Designing a minibinder against a nucleotidyl transferase domain protein

How can a pair of helices cover exposed hydrophobic side chains while accommodating the charged residues around them? That is the problem posed by this site on a polymerase nucleotidyl transferase domain-containing protein from unclassified Candidatus Omnitrophota.

The target sequence, possibly a single domain: MAERRIEEAVNLIKGFLERRQIKVERVVIFGSYAKGNYTKDSDIDVGIVSESFEDKDIFQKAEMLKGLNWLLVERVNLPFDIVPISLEEWRQSSSLIVEFIKEGEVLSL

Our starting minibinder, 82 residues long: DEEEEAARLGFRFARREARLLRRYFRERGEDAPSERAKTELRKIKEQLERAARDLDDPREFSREAQRAVNTIENYLDEVERQ

Backbone model:
Amino acid sequence: MAERRIEEAVNLIKGFLERRQIKVERVVIFGSYAKGNYTKDSDIDVGIVSESFEDKDIFQKAEMLKGLNWLLVERVNLPFDIVPISLEEWRQSSSLIVEFIKEGEVLSL
Amino acid sequence: DEEEEAARLGFRFARREARLLRRYFRERGEDAPSERAKTELRKIKEQLERAARDLDDPREFSREAQRAVNTIENYLDEVERQ
Repeated sequence: MAERRIEEAVNLIKGFLERRQIKVERVVIFGSYAKGNYTKDSDIDVGIVSESFEDKDIFQKAEMLKGLNWLLVERVNLPFDIVPISLEEWRQSSSLIVEFIKEGEVLSL
Repeated sequence: DEEEEAARLGFRFARREARLLRRYFRERGEDAPSERAKTELRKIKEQLERAARDLDDPREFSREAQRAVNTIENYLDEVERQ
């Protein structure tokens, strides 16, 4: 049940960003869900890797992603915590956040 | 409005990033990269403070912005104690 809704959510994320001309290189599920210790009350951590996030600060990334959380709640009724990651940051593991995600990565879609 | 929505989302992203950094720091124990963690937390705080100053009507966002800044300051204090 949740697995199917997560697959649908990933497709919605890709479609949302494609319509805004933001290329999605990778979508990763991490954190408690990926480790198998999440609860029904836990948000699902999702990393979005895109070259479009290069040289963007956290508020610029938020502007690019506004409306996405609303769409996901409305369409799949799952609470996602979104982490926008630049492609360079992902490939180089250049931030502690990316190091943390890669240590617990289980699902890469 | 759209500006308010984007600002609130940015504060949420900042708090989430700070929480992940704290979790990473705690999981590493004595091997925790304290100086890198402090550097990354300070960068987030700087972005938050700059965004809060740039708001046309900061009263609407003052609670969310303050929660985000307080969260990051608490995590910095935790990292600095080690």

Every structure and outcome here is computed, with no binding measurement behind it. Each variant is compared with the parent, the best design so far, and only an improvement is carried forward. Residues belong to the binder unless marked as the target's.

1. Problem: Does E27K strengthen or weaken the complex? Solution: It is predicted to weaken it. E27, on helix 1, forms a salt bridge with target K35 and rests against target F100. Lysine gives up both and puts a positive charge beside target K35, a likely penalty even though R16 gains a salt bridge to target D45.

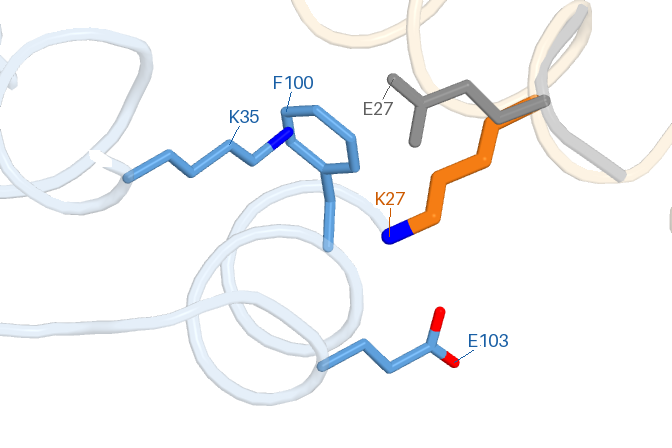
E27K with target K35, F100 and E103, showing the old side chain in gray, the new one in orange and target residues in blue. Dashes in these pictures mark polar contacts in a single prediction; a bond that most other predictions lack is treated as absent in the text.

2. Problem: What does R36E do to affinity? Solution: It lowers the predicted affinity. R36, on helix 2, lies against target L96 and pairs with target E99, whereas glutamate makes no lasting contact. Y24, P33 and E40 also lose interactions with target L96, suggesting that the reversed charge unsettles the surrounding patch.

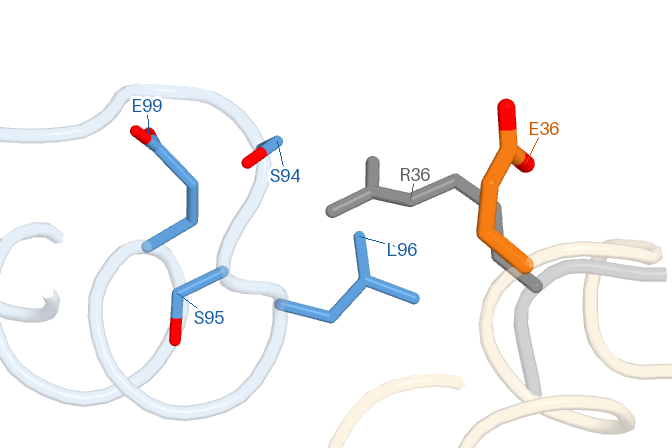
R36E beside target S94, S95, L96 and E99.

3. Problem: What verdict describes the effect of A51K on binding? Solution: Improvement, by prediction, so this variant becomes the parent. Both side chains touch target F59 from helix 2. Lysine's long hydrocarbon stem may cover the ring better, but the contacts alone do not explain the gain.

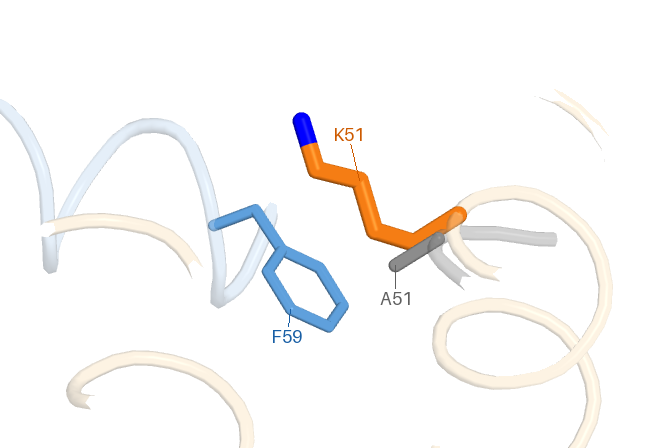
A51K beside target F59.

4. Problem: With K51 in place, does the R36E variant hold on as well as its parent? Solution: Yes, about as well in the prediction. The salt bridge to target E99 disappears again, but this time glutamate stays against target L96 and its neighbours keep their contacts. The earlier decline may therefore owe more to disturbed packing than to the missing charge pair. R36 stays.

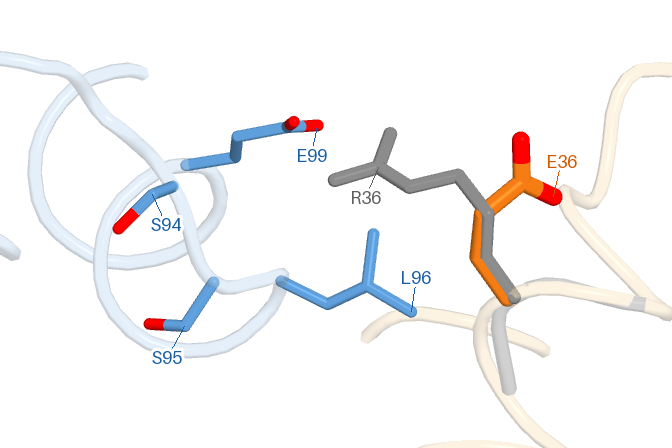
R36E with target S94, S95, L96 and E99.

5. Problem: In which direction does L20T push binding? Solution: Downward, as modelled. From helix 1, L20 nestles among target F30, I97 and F100. The shorter, polar threonine no longer reaches target F30 and probably suits this oily patch less well. E17 also loses touch with target I58, and Q47 with target D57.

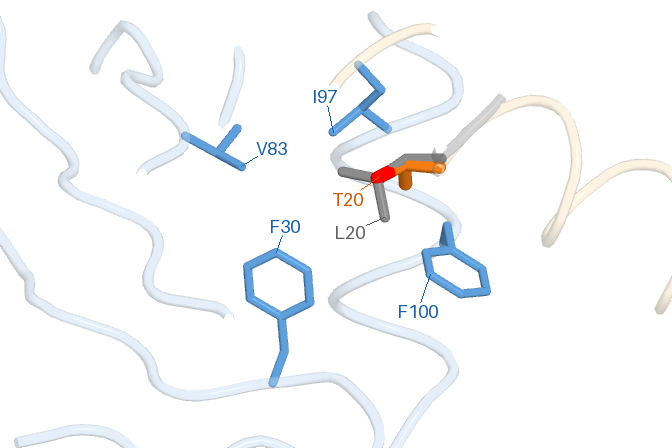
L20T among target F30, V83, I97 and F100.

6. Problem: Does L9V make the complex stronger or weaker? Solution: Neither, in the prediction. Leucine and valine both meet target A62 from helix 1, so a smaller hydrophobic side chain seems sufficient here. The parent keeps L9.

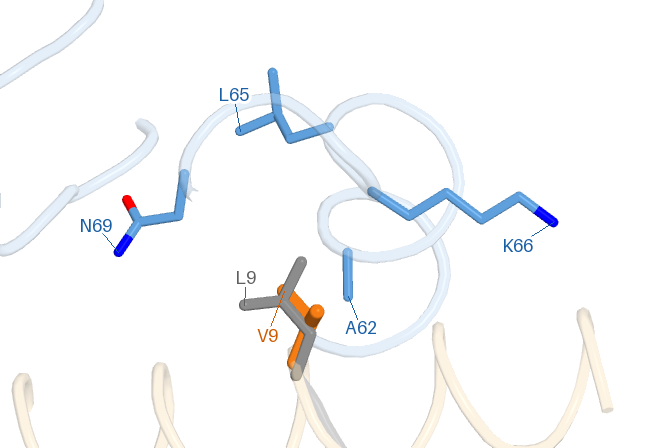
L9V near target A62, L65, K66 and N69.

7. Problem: What happens to affinity with R28E? Solution: The computed affinity is essentially unchanged. A salt bridge from helix 1 to target E103 gives way to neighbouring negative charges. We might expect a penalty, and the contacts do not explain its absence, though water may screen the repulsion. R28 stays.

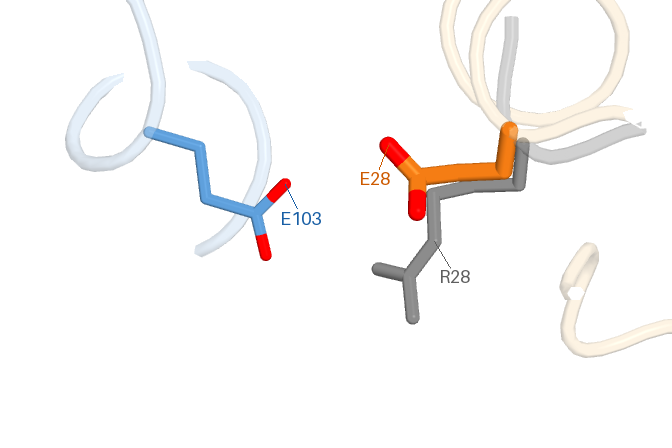
R28E beside target E103.

8. Problem: What does Y24W mean for binding? Solution: Decline, as predicted. Y24, on helix 1, lies against target L96, F100 and E103 and hydrogen bonds to target E99 and E103. Tryptophan loses the bond to target E99 and the packing against target E103, while E17 and P33 part from target I58 and L96, respectively. The bulkier ring, lacking tyrosine's hydroxyl, probably fits this mixed surface less well.

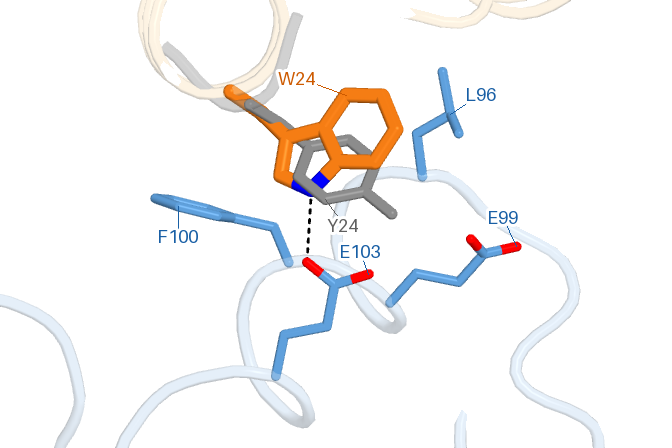
Y24W among target L96, E99, F100 and E103.

9. Problem: Does the P33L variant grip the target as well as before? Solution: Yes, its expected grip is about the same. P33, in a loop, rests on target L96, which leucine only grazes. Y24 gains packing against target E99, perhaps offsetting the loss. Proline is retained.

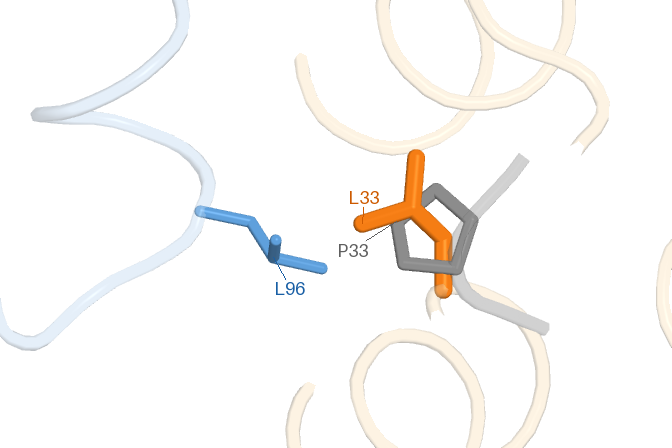
P33L beside target L96.

10. Problem: Which way does E2D move binding? Solution: Nowhere; predicted binding stays put. E2, at the start of helix 1, forms a salt bridge with target K66, which the shorter aspartate scarcely reaches. That pairing appears to contribute little, and the parent is unchanged.

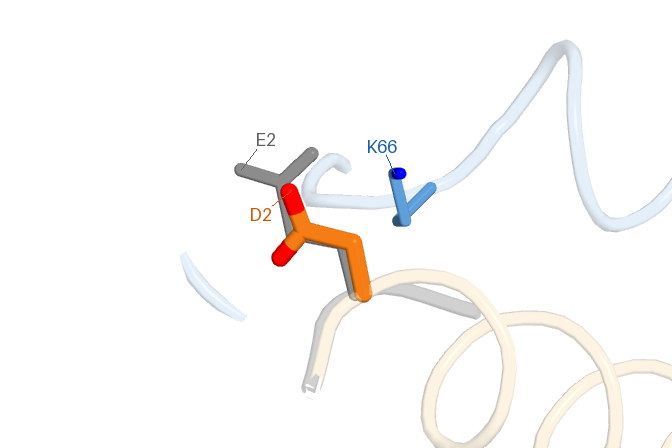
E2D beside target K66.

11. Problem: Does L21I strengthen or weaken the complex? Solution: It strengthens the modelled complex and joins A51K in the parent. On helix 1, leucine contacts target L96 and I97, while isoleucine keeps only the latter. Y24 gains packing against target E99. Branching nearer the backbone may help the neighbouring side chains settle, though the contacts give no clear explanation.

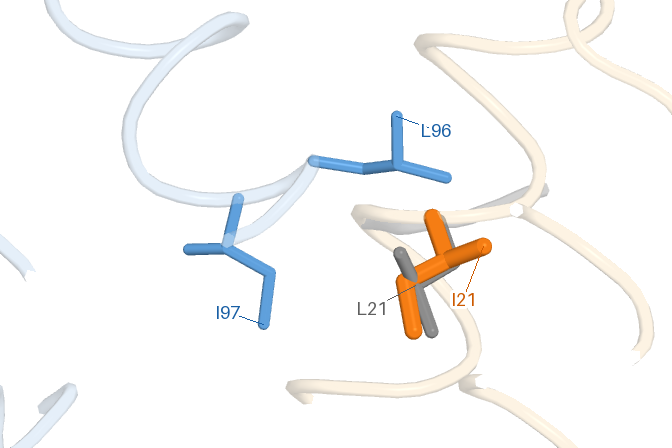
L21I beside target L96 and I97.

12. Problem: What does L20V+E40K do to affinity? Solution: It lowers the predicted affinity sharply. Valine, like threonine before it, falls short of target F30. On helix 2, E40 touches target S95 and L96 and hydrogen bonds to the latter's backbone; lysine trades all this for a salt bridge to target E89. E17 leaves target I58 and sits near the like-charged target E89, while Y24 lets go of target E103. New contacts from R23 to target D45 and F25 to target L96 apparently cannot compensate. Either substitution, or both, could be responsible.

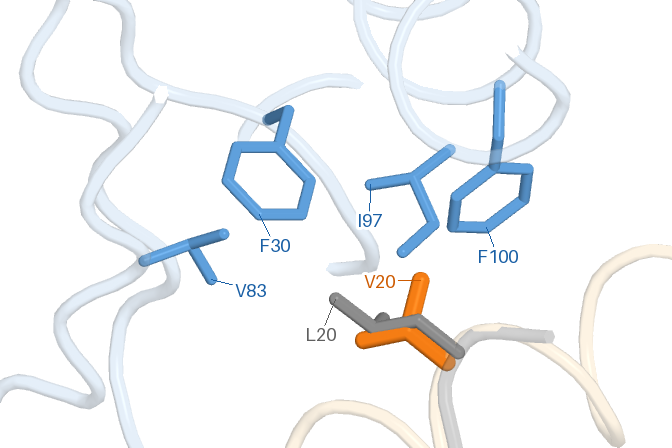
L20V among target F30, V83, I97 and F100.

13. Problem: What change in binding follows E2D+A14V? Solution: None, as computed. Aspartate touches target K66 without the salt bridge. On helix 1, A14 only brushes target I58, whereas valine sits against target I58 and F59. I44 gains contact with target I58 and R50 pairs with target D57, but L48 leaves target F59. Gains and losses may cancel, and neither substitution is kept.

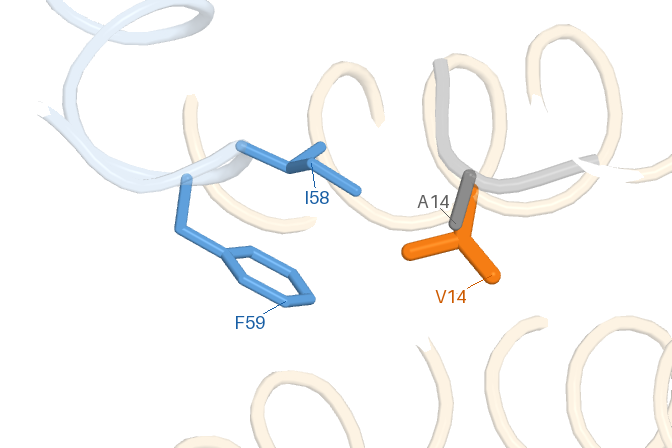
A14V beside target I58 and F59.

14. Problem: Does the R16L variant still hold on as well? Solution: Yes, it is predicted to hold about as well. R16, on helix 1, both lies against target D81 and pairs with its charge. Leucine keeps the packing and adds target V83, while L9 reaches target L65. Hydrophobic contact plausibly makes up for the salt bridge. R16 remains.

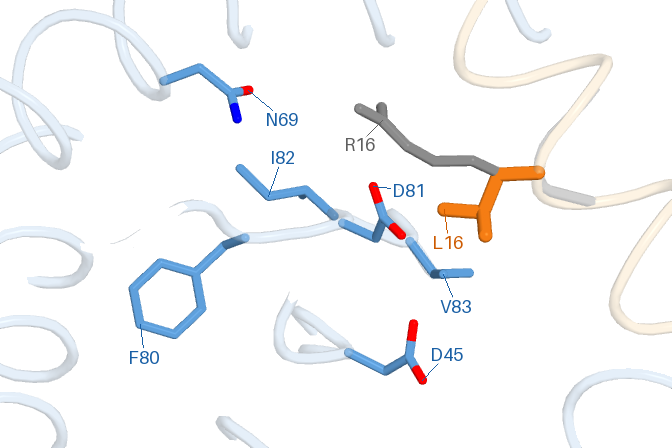
R16L near target D45, D81, I82 and V83.

15. Problem: In which direction does F13I+L48A push binding? Solution: Upward in the prediction, and both enter the parent. On helix 1, isoleucine keeps phenylalanine's contacts with target I58, A62 and P84 but drops target L65 and I82. On helix 2, alanine hardly reaches target F59, where leucine rested. Meanwhile A6 meets target K66, L9 meets target L65, and R16 forms a salt bridge with target D45. Less bulk may let helix 1 seat better, but we cannot credit either substitution alone.

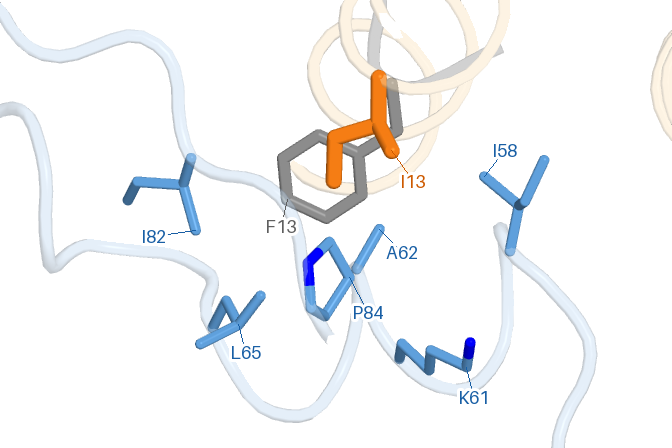
F13I among target I58, A62, L65, I82 and P84.

16. Problem: Does R19K+E27K tighten or loosen the complex? Solution: It does neither, as modelled, and the parent stands. Position 19, on helix 1, has no persistent target contact with either side chain. E27 now only skims target K35 and F100, and its replacement rests on target F100. Unlike in the starting design, there is no salt bridge to lose, which may explain the tolerance, although R19K could also contribute.

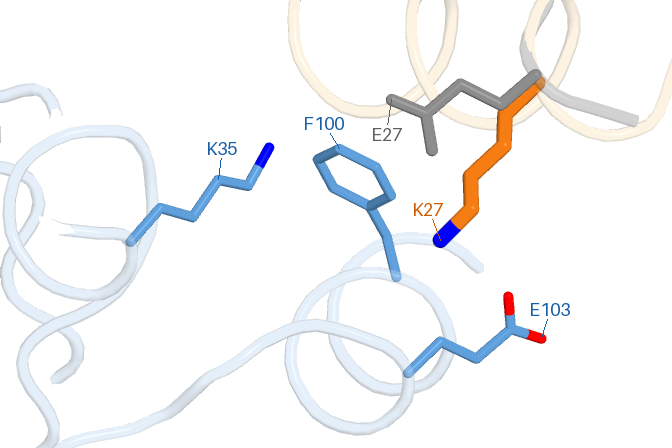
E27K near target K35, F100 and E103.

17. Problem: What does I13P+I44Q do to affinity? Solution: It greatly lowers the expected affinity. Proline keeps contact with target I58 but loses target A62 and P84, and glutamine on helix 2 gives up I44's contact with target I58. L9 also separates from target A62 and L65, and R16 from target D45. Proline may distort helix 1, and polar glutamine may suit the hydrophobic surface poorly, but their effects cannot be separated.

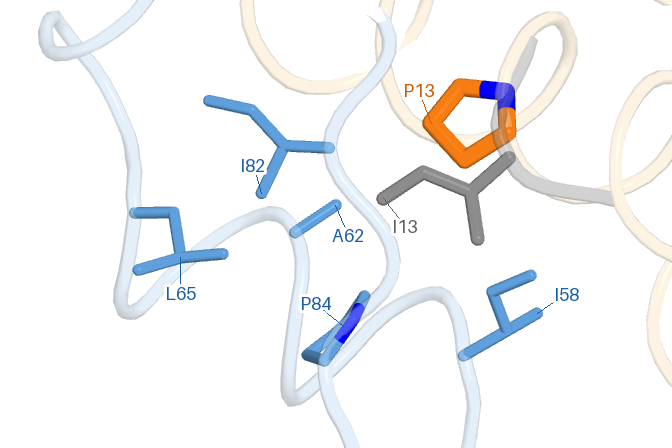
I13P among target I58, A62, L65, I82 and P84.

The best design carries F13I+L21I+L48A+A51K. Its interface is confidently modelled, and it is predicted to bind far better than the starting design.

Its sequence: DEEEEAARLGFRIARREARLIRRYFRERGEDAPSERAKTELRKIKEQAERKARDLDDPREFSREAQRAVNTIENYLDEVERQ

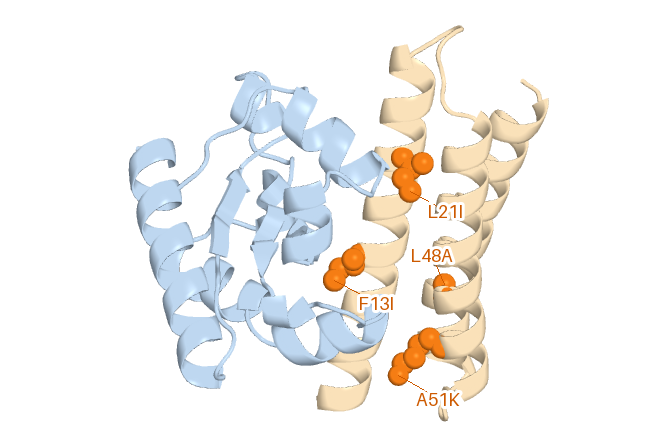
The final complex, with the target in pale blue, the binder in pale orange and side chains that differ from the start as orange spheres.

So what does this target want? The predictions favor well-fitted hydrophobic side chains on two patches. At target F30, L96, I97 and F100, they favor leucine at 20 for its reach, isoleucine at 21, and tyrosine at 24, whose hydroxyl can bond to the adjacent glutamates. E40 adds a hydrogen bond to the target backbone, though its individual worth is untested. At target I58, F59, A62 and P84, they favor isoleucine at 13 together with alanine at 48, and lysine at 51, with I44 adding nonpolar contact.

The salt bridges from positions 2, 16 and 28 each appear replaceable, while tolerance of charge reversal at 27 and 36 seems to depend on the rest of the design. The predictions argue against shortening L20, enlarging Y24 to tryptophan, and combining proline at 13 with glutamine at 44.